Student: The target is a Pseudomonas protein with a lysozyme inhibitor LprI-like N-terminal domain: MDESGGVTVNMLNCMGSETEQQDARLNQNYKAAIQALTPAQQTLLRDAQRLWIKFRDADCALLGSLTGGTIDSVNSASCFLDMTQKRADDLAWLAEQGQ

The starting binder is a nanobody: QGQLVESGGGLVQPGGSLRLSCADAGSFFSYYIMGWYRQAPGKERELVARISKYGSTNYADFVKGRFTISRDNAKSTLYLQMNSLKPEDTAMYYCAKIPPFSDSEEFAYWGQGTRVTVSA

The predicted pose of the binder on its target:
Amino acid sequence: MDESGGVTVNMLNCMGSETEQQDARLNQNYKAAIQALTPAQQTLLRDAQRLWIKFRDADCALLGSLTGGTIDSVNSASCFLDMTQKRADDLAWLAEQGQ
Amino acid sequence: QGQLVESGGGLVQPGGSLRLSCADAGSFFSYYIMGWYRQAPGKERELVARISKYGSTNYADFVKGRFTISRDNAKSTLYLQMNSLKPEDTAMYYCAKIPPFSDSEEFAYWGQGTRVTVSA
């Protein structure tokens, strides 16, 4: 593996580890939001979450397809991490609004 | 949905073996928890086996070492090797693709299922 491939692997490993942490945050914050919401609001959140999963995967797959080179892997992983982190933040805020 | 396709089911005698496959035509297979579930007629769907993105596995008690779940992230394919099959293993077997942020199957994507029949 060439020198640029080694840098790419290190970036992907770091983003993979951070994504795992953000998945855990998202899980925790989703549970908190559900517990803070009324049944009608829970239905809205579940519907939004289903759509969000599909959007993240589709949008990040697009970004991972643009060059055909190794940067595509970095771009898709970065997209996936960034969107997961932002959603975890949004769910934390939502949990604080419902009481 | 048409993104997960199970195969490998069929008719087999007790004591026989089958290997189920589940191909994921969607994206980001390696980011998801994958699982096999089954549903016999008139019964609730139940977990058979689950495998994390890193290969950690969890089996239902009734499996007792007879089944082995595995995944090939490069081929976006999930497997279930079923050995020592019994008539009570007769069921529709479903592949599930489960977001890791969920503790449950609520947000899972499901395949159409593959039928396994173990005739006495």

Where do they meet?

Tutor: On a helical face of the target. All structures and binding effects here are computed, not measured. Numbering runs sequentially along each chain, without an antibody scheme.

The binder's CDR1 loop lies against the target's Arg56, Asp57 and Phe80, and CDR2 reaches Glu20. CDR3 stretches from the target's acidic Asp23, across Leu26 and Ile53, to the basic Lys31, Arg46 and Arg50.

Student: In CDR1, the binder's Tyr31 rests on the target's Thr19 and Phe80. Should Y31F go into affinity maturation?

Tutor: No; it is predicted to undermine binding. Phe31 keeps both neighbours and adds the target's Asp23, while the binder's Asp103 loses a hydrogen bond to Asn27. The substitution removes only a hydroxyl, so this position may prefer a polar tip.

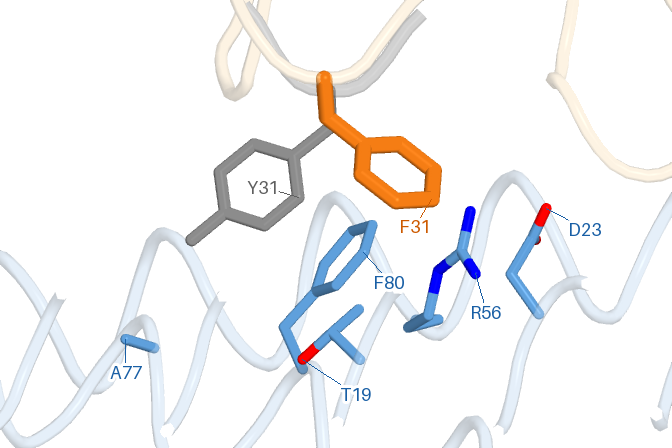
Y31F beside the target's Thr19, Asp23 and Phe80, with the old side chain gray, the new one orange and target residues blue. Only one of the repeated predictions is pictured each time, with dashes for its possible hydrogen bonds; the description keeps to bonds found in a majority of the models.

Student: So if I introduce Y31L at that same spot, does binding go down?

Tutor: Yes, predicted binding drops sharply. Leu31 reaches the target's Phe80 but not Thr19, and the binder's Phe28 slips off Ser76. A purely hydrophobic side chain again seems a poor match here.

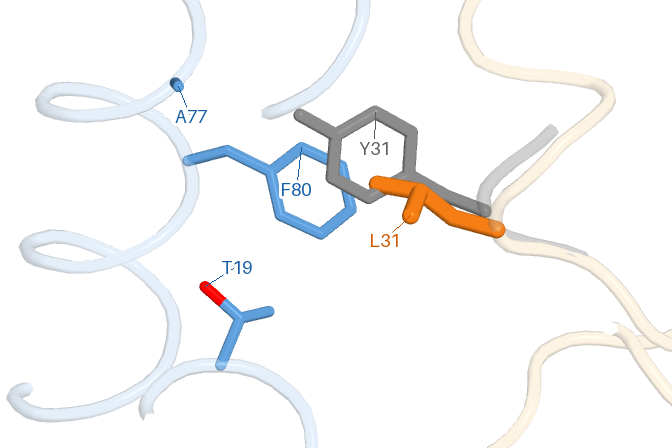
Y31L with the target's Thr19, Ala77 and Phe80.

Student: Phe101 in CDR3 sits among the target's Leu26, Asn27, Gln49, Trp52 and Ile53. Which direction does affinity move with F101W?

Tutor: Nowhere much; the computed affinity stays put. Trp101 trades the target's Trp52 for Asp23, and its backbone hydrogen-bonds to Asn27. The patch apparently accommodates a larger ring without rewarding it, so the starting design remains the running best.

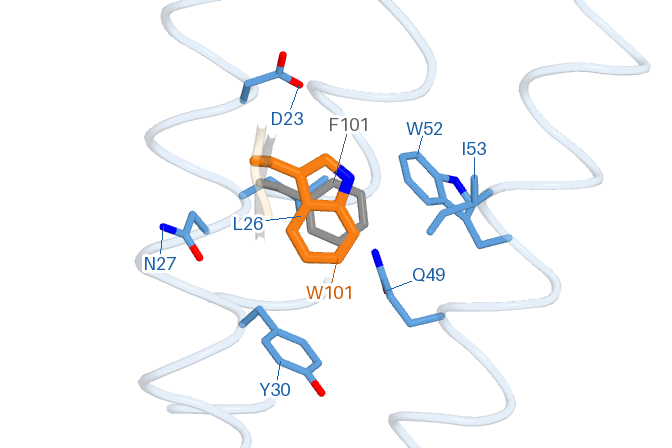
F101W among the target's Asp23, Leu26, Asn27, Trp52 and Ile53.

Student: Asp103 in CDR3 has a hydrogen bond to the target's Asn27 and a salt bridge to Lys31. Consider D103Y. Does it raise, lower or preserve binding?

Tutor: It lowers predicted binding greatly. Tyr103 makes neither interaction and only grazes Asn27. A bulky neutral ring is probably a poor replacement for a small acid next to a lysine.

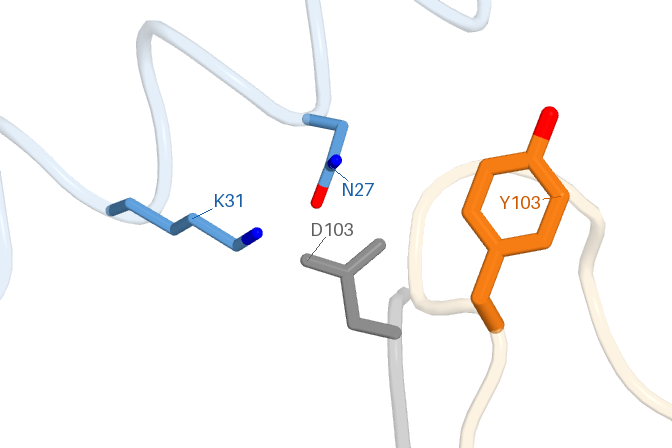
D103Y with the target's Asn27 and Lys31.

Student: What is the impact on binding strength of replacing that same aspartate through D103H?

Tutor: Modelled binding strength decreases steeply. His103 also just brushes the target's Asn27, with no bridge to Lys31. Histidine can form hydrogen bonds, so polarity alone seems insufficient; aspartate's charge or compact shape may matter.

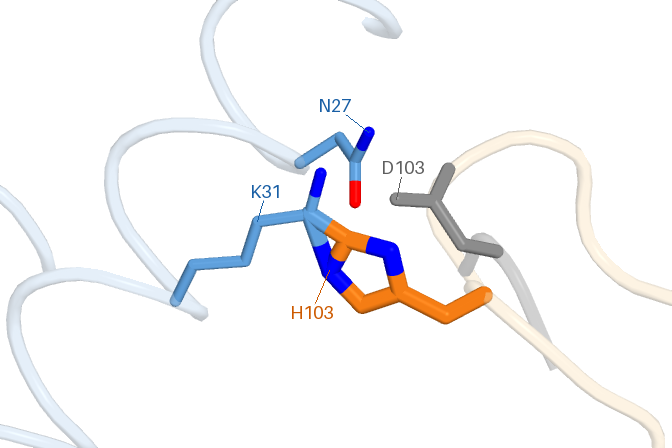
D103H with the target's Asn27 and Lys31.

Student: This mutant pairs D103Q with E106Y. Besides Asp103, it replaces CDR3's Glu106, which lies against the target's Arg46 in a salt bridge. Is it predicted to strengthen or weaken binding?

Tutor: To weaken it. Gln103 finds no lasting partner, while Tyr106 leans on the target's Arg46 and Arg50, with a backbone hydrogen bond to the latter. Removing both acids opposite a basic surface is a plausible cause, though their shares can't be separated.

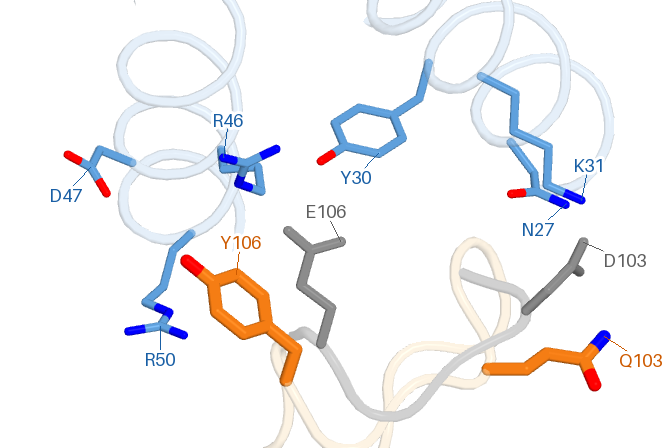
D103Q and E106Y with the target's Asn27, Lys31, Arg46 and Arg50.

Student: Back to the binder's Tyr31, on the target's Thr19 and Phe80. Does Y31E belong in affinity maturation?

Tutor: Yes; it is predicted to boost binding, and this mutant becomes the running best. Glu31 touches only Phe80, just as leucine does, so contacts don't explain the gain. It does fit a preference for a polar end at this position.

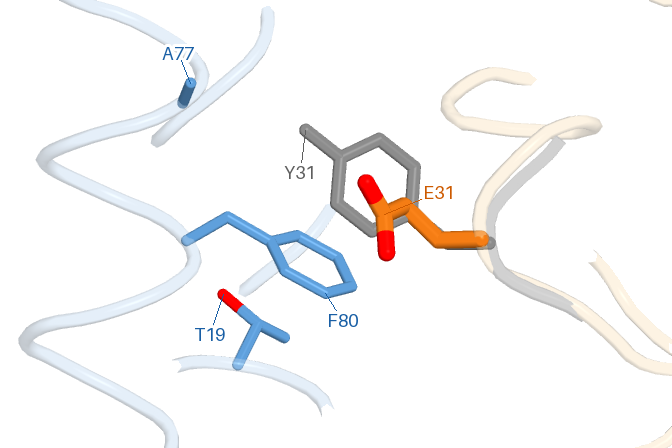
Y31E with the target's Thr19, Ala77 and Phe80.

Student: With Glu31 in place, the binder's Phe101 touches the target's Asp23, Leu26, Asn27, Gln49 and Ile53. If I introduce F101W now, does binding go down?

Tutor: No, predicted binding holds about steady. Trp101 adds the target's Tyr30 and a backbone hydrogen bond to Asn27, but the binder's Glu106 loses a hydrogen bond to Tyr30. These changes may cancel, and the running best keeps Phe101.

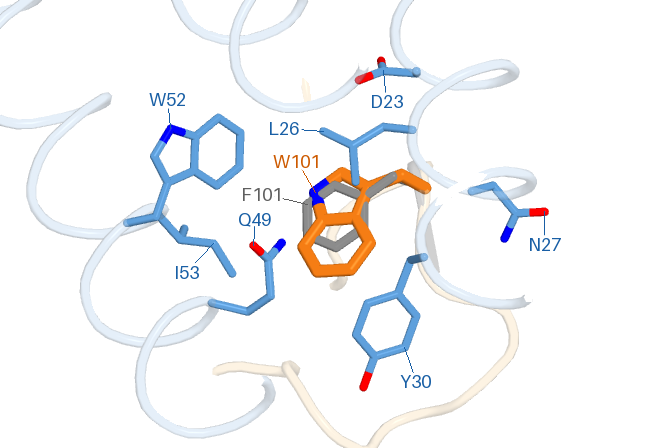
F101W among the target's Leu26, Asn27, Tyr30 and Ile53.

Student: Which way does affinity move if that phenylalanine undergoes F101K?

Tutor: Far downward, by prediction. The binder shifts on the target, and Lys101 lies against Glu20, Asp23 and Ala24, forming a salt bridge with Glu20. That bridge probably cannot repay the lost hydrophobic packing on Leu26 and Ile53.

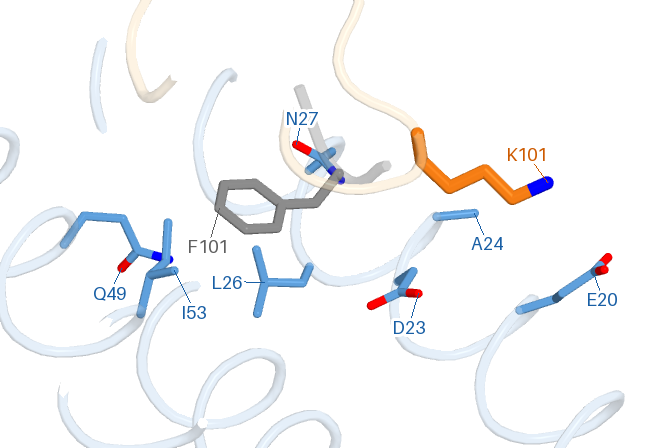
F101K with the target's Glu20, Asp23, Ala24, Leu26 and Ile53.

Student: Consider F101Y in the same patch. Does it raise, lower or preserve binding?

Tutor: It lowers computed binding a great deal. Tyr101 loses the target's Gln49 but keeps the other neighbours and gains the backbone bond to Asn27. The binder's Glu31 also sits near the like-charged Asp23. Since phenylalanine and tryptophan both fit, the hydroxyl may be shedding water without finding a partner, though the contacts don't establish that.

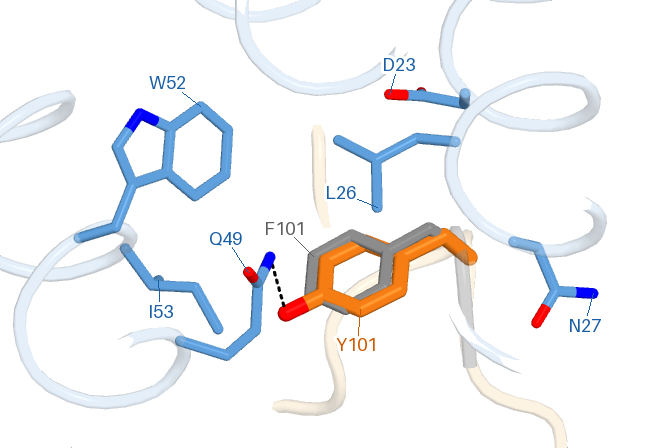
F101Y among the target's Asp23, Leu26, Asn27, Gln49 and Ile53.

Student: In CDR1, Glu31 touches the target's Phe80, and Tyr32 hydrogen-bonds to Arg56 and Asp57. What impact do E31Y and Y32Q have together?

Tutor: Predicted binding strength decreases severely. The binder can't be placed reliably, so there are no new contacts to interpret. Tyr31 is compatible with a defined complex in the starting design, which casts suspicion on Y32Q, but that substitution isn't tested alone.

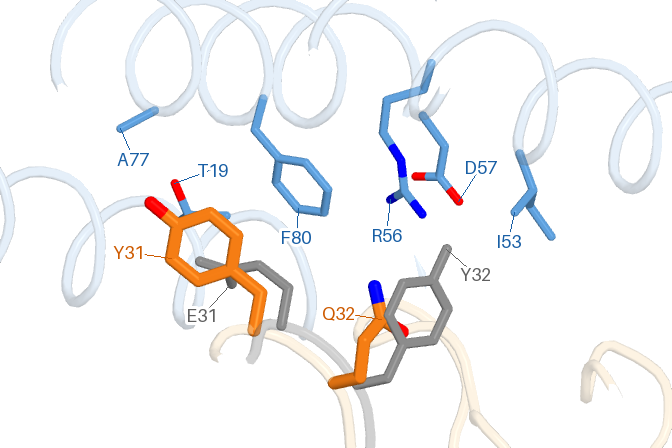
E31Y and Y32Q with the target's Arg56, Asp57 and Phe80.

Student: Lys53 in CDR2 skims the target's Gly16 and Thr19, while Phe107 in CDR3 nestles against Tyr30, Gln49, Arg50 and Ile53. Is K53S with F107L predicted to strengthen or weaken binding?

Tutor: To weaken it greatly. The binder's Ser53 makes no stable contact, and Leu107 no longer reaches the target's Ile53. Leucine may be too small to cover this surface, although losing a positive charge near the target's acids could also contribute.

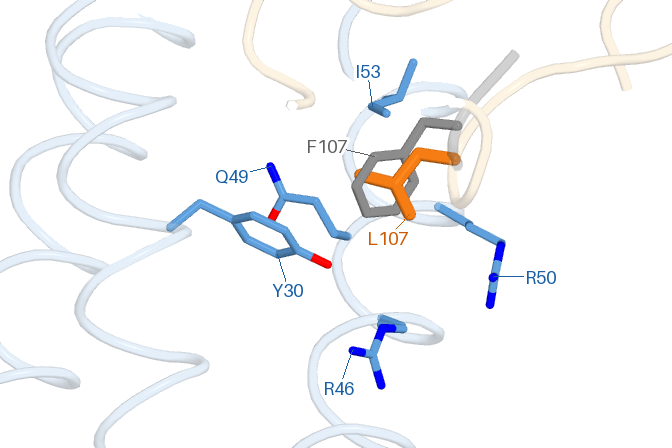
F107L with the target's Tyr30, Gln49, Arg50 and Ile53.

Student: Tyr109 in CDR3 also rests on the target's Ile53. Should Y109Q go into affinity maturation?

Tutor: It's optional; predicted binding seems unaffected, and the running best keeps Tyr109. Gln109 has no consistent contact with the target, suggesting that the ring's packing here contributes little.

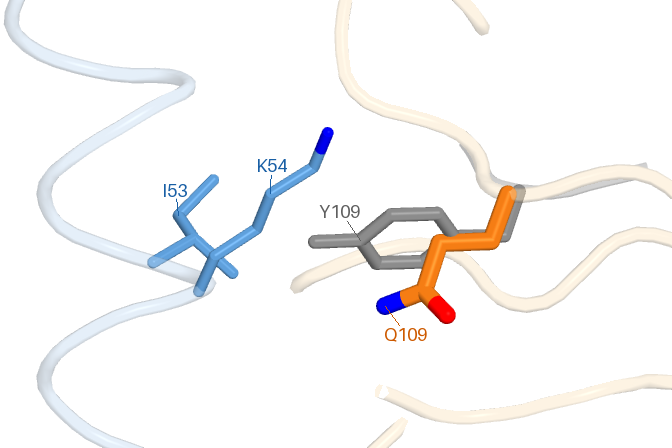
Y109Q with the target's Ile53 and Lys54.

Student: Phe28 in CDR1 fits against the target's Asp57, Cys60, Ala61, Ser76 and Phe80. So if I introduce F28M, does binding go down?

Tutor: Yes, modelled binding drops. Met28 keeps Asp57, Ala61 and Phe80 but misses Cys60 and Ser76. A narrow, flexible chain probably fills this space less well than a flat ring, even though both are hydrophobic.

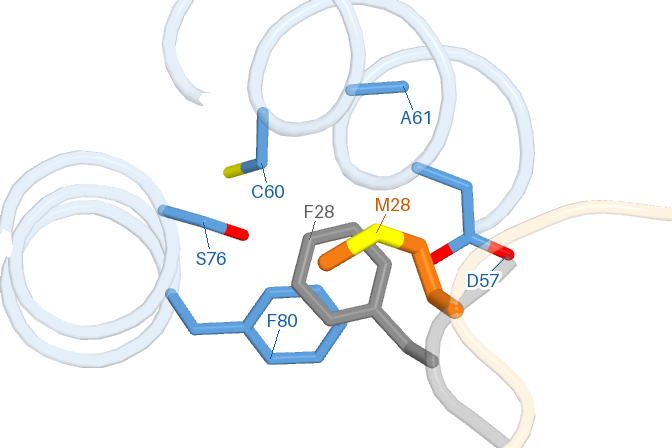
F28M among the target's Asp57, Cys60, Ala61, Ser76 and Phe80.

Student: Pro100 in CDR3 lies against the target's Asp23. Which direction does affinity move with P100N?

Tutor: Upward, in the prediction, so P100N joins Y31E in the running best. Asn100 hydrogen-bonds to the target's Glu20 and Asp23. Its amide can donate to these carboxylates, which proline cannot do, and that likely helps. The binder's Lys53 also gains a salt bridge to Glu20, and its Pro99 settles on the target's Ile53.

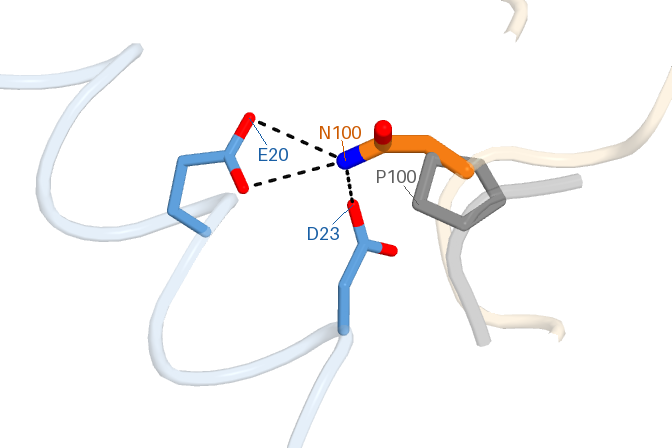
P100N with the target's Glu20 and Asp23.

Student: Ser56 in CDR2 has no regular partner, and the binder's Phe101 now touches the target's Asp23, Leu26, Gln49, Trp52 and Ile53. Consider S56D with F101W. Do they raise, lower or preserve binding?

Tutor: They raise predicted binding, and both enter the running best. Asp56 makes no lasting contact either. Trp101 gives up the target's Trp52 and picks up Asn27 and Tyr30. Neither substitution can take the credit, since F101W alone is neutral on earlier backgrounds and S56D is never isolated.

The binder's Asp103 also loses its links to Asn27 and Lys31, so the contacts don't readily explain this gain. Broken links alone may therefore not account for the earlier losses at position 103.

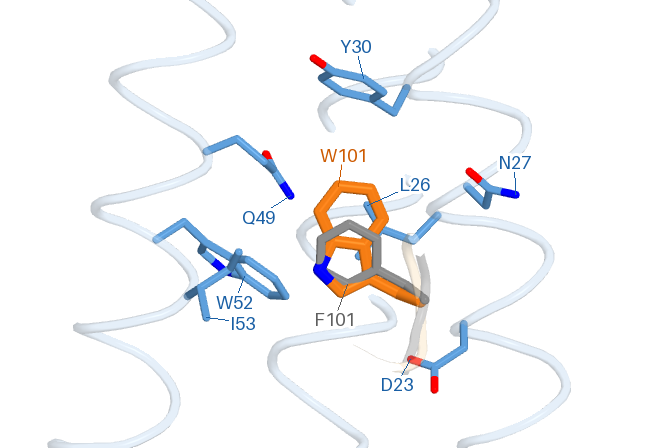
F101W among the target's Asp23, Asn27, Tyr30, Trp52 and Ile53.

Student: The binder's Asn100 bonds to the target's Glu20 and Asp23, while Glu106 has a hydrogen bond to Tyr30 and a salt bridge to Arg46. What is the impact of N100F with E106D?

Tutor: Expected binding strength falls a long way. Phe100 merely rests on the target's Asp23, and Asp106 only grazes Arg50. The ring lacks a hydrogen-bond donor, and the shorter acid probably can't reach glutamate's partners. Either change, or both, could be responsible.

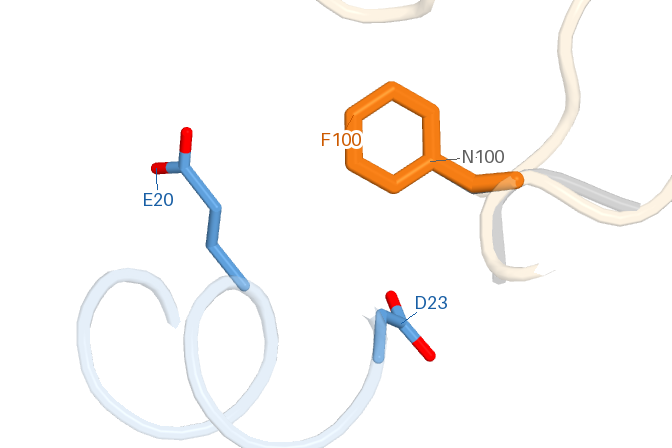
N100F with the target's Glu20 and Asp23.

Student: The binder's Tyr32 bonds to the target's Arg56 and Asp57, and Phe107 covers Tyr30, Gln49, Arg50 and Ile53. Is Y32E with F107E predicted to strengthen or weaken binding?

Tutor: To weaken it drastically, with no dependable arrangement of the complex. Although each position has a target arginine nearby, glutamates presumably can't replace the packing of the rings. The individual effects remain unresolved.

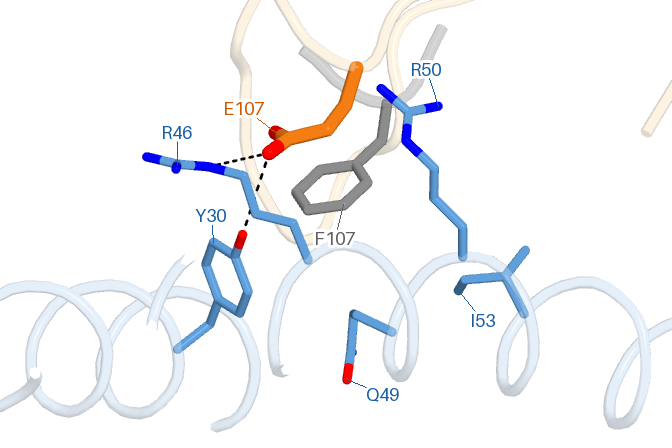
F107E with the target's Tyr30, Arg46, Gln49, Arg50 and Ile53.

Student: Pro99 in CDR3 sits on the target's Ile53. Should P99K go into affinity maturation?

Tutor: No; it is predicted to undermine binding badly. Lys99 forms a salt bridge with the target's Asp23 but comes close to the positive Arg56, and the binder's Asn100 loses its hydrogen bonds to Glu20 and Asp23. The lysine may compete with its neighbour, and removing proline may loosen the loop.

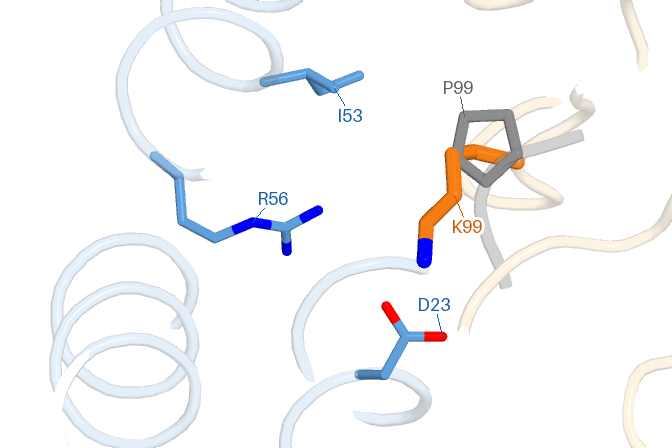
P99K with the target's Asp23, Ile53 and Arg56.

Student: Which design is best overall?

Tutor: The one carrying Y31E, S56D, P100N and F101W. It is predicted to bind far better than the start, with a confidently modelled interface. Its sequence is: QGQLVESGGGLVQPGGSLRLSCADAGSFFSEYIMGWYRQAPGKERELVARISKYGDTNYADFVKGRFTISRDNAKSTLYLQMNSLKPEDTAMYYCAKIPNWSDSEEFAYWGQGTRVTVSA

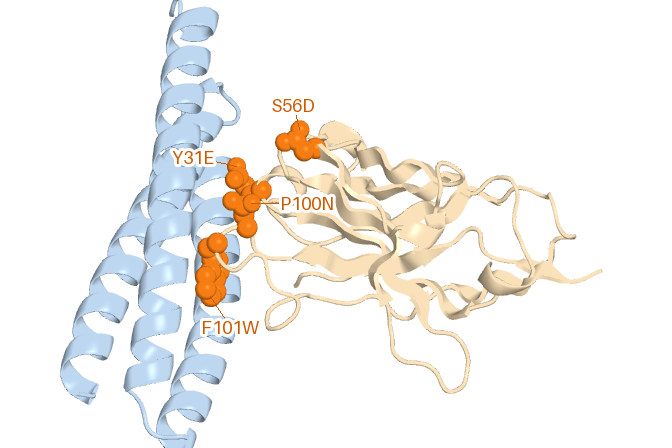
The whole final complex, with the target pale blue, the binder pale orange and the side chains changed by Y31E, S56D, P100N and F101W as orange spheres.

Student: So what does this target want from a binder?

Tutor: The predictions favor aromatic packing with well-placed polar groups around it. The binder's Phe28 fills the space by the target's Cys60 and Phe80, and phenylalanine or tryptophan at 101 covers Leu26 and Ile53. Asn100 donates hydrogen bonds to the target's Glu20 and Asp23, with Pro99 beside it. Binder position 31 does best with glutamate among the residues tried, and 103 with aspartate, even though Asp103's bonds are absent from the final interface.

They also favor keeping the binder's Tyr32 against Arg56 and Asp57, Glu106 against Arg46, and Phe107 across Tyr30 and Ile53, though that evidence comes from paired substitutions. Tyr109 looks more negotiable.

They argue against purely hydrophobic residues at binder position 31, methionine at 28, lysine at 99 or 101, tyrosine at 101, and rings at 103. A new salt bridge appears to be a poor trade here when it displaces hydrophobic packing or existing hydrogen bonds.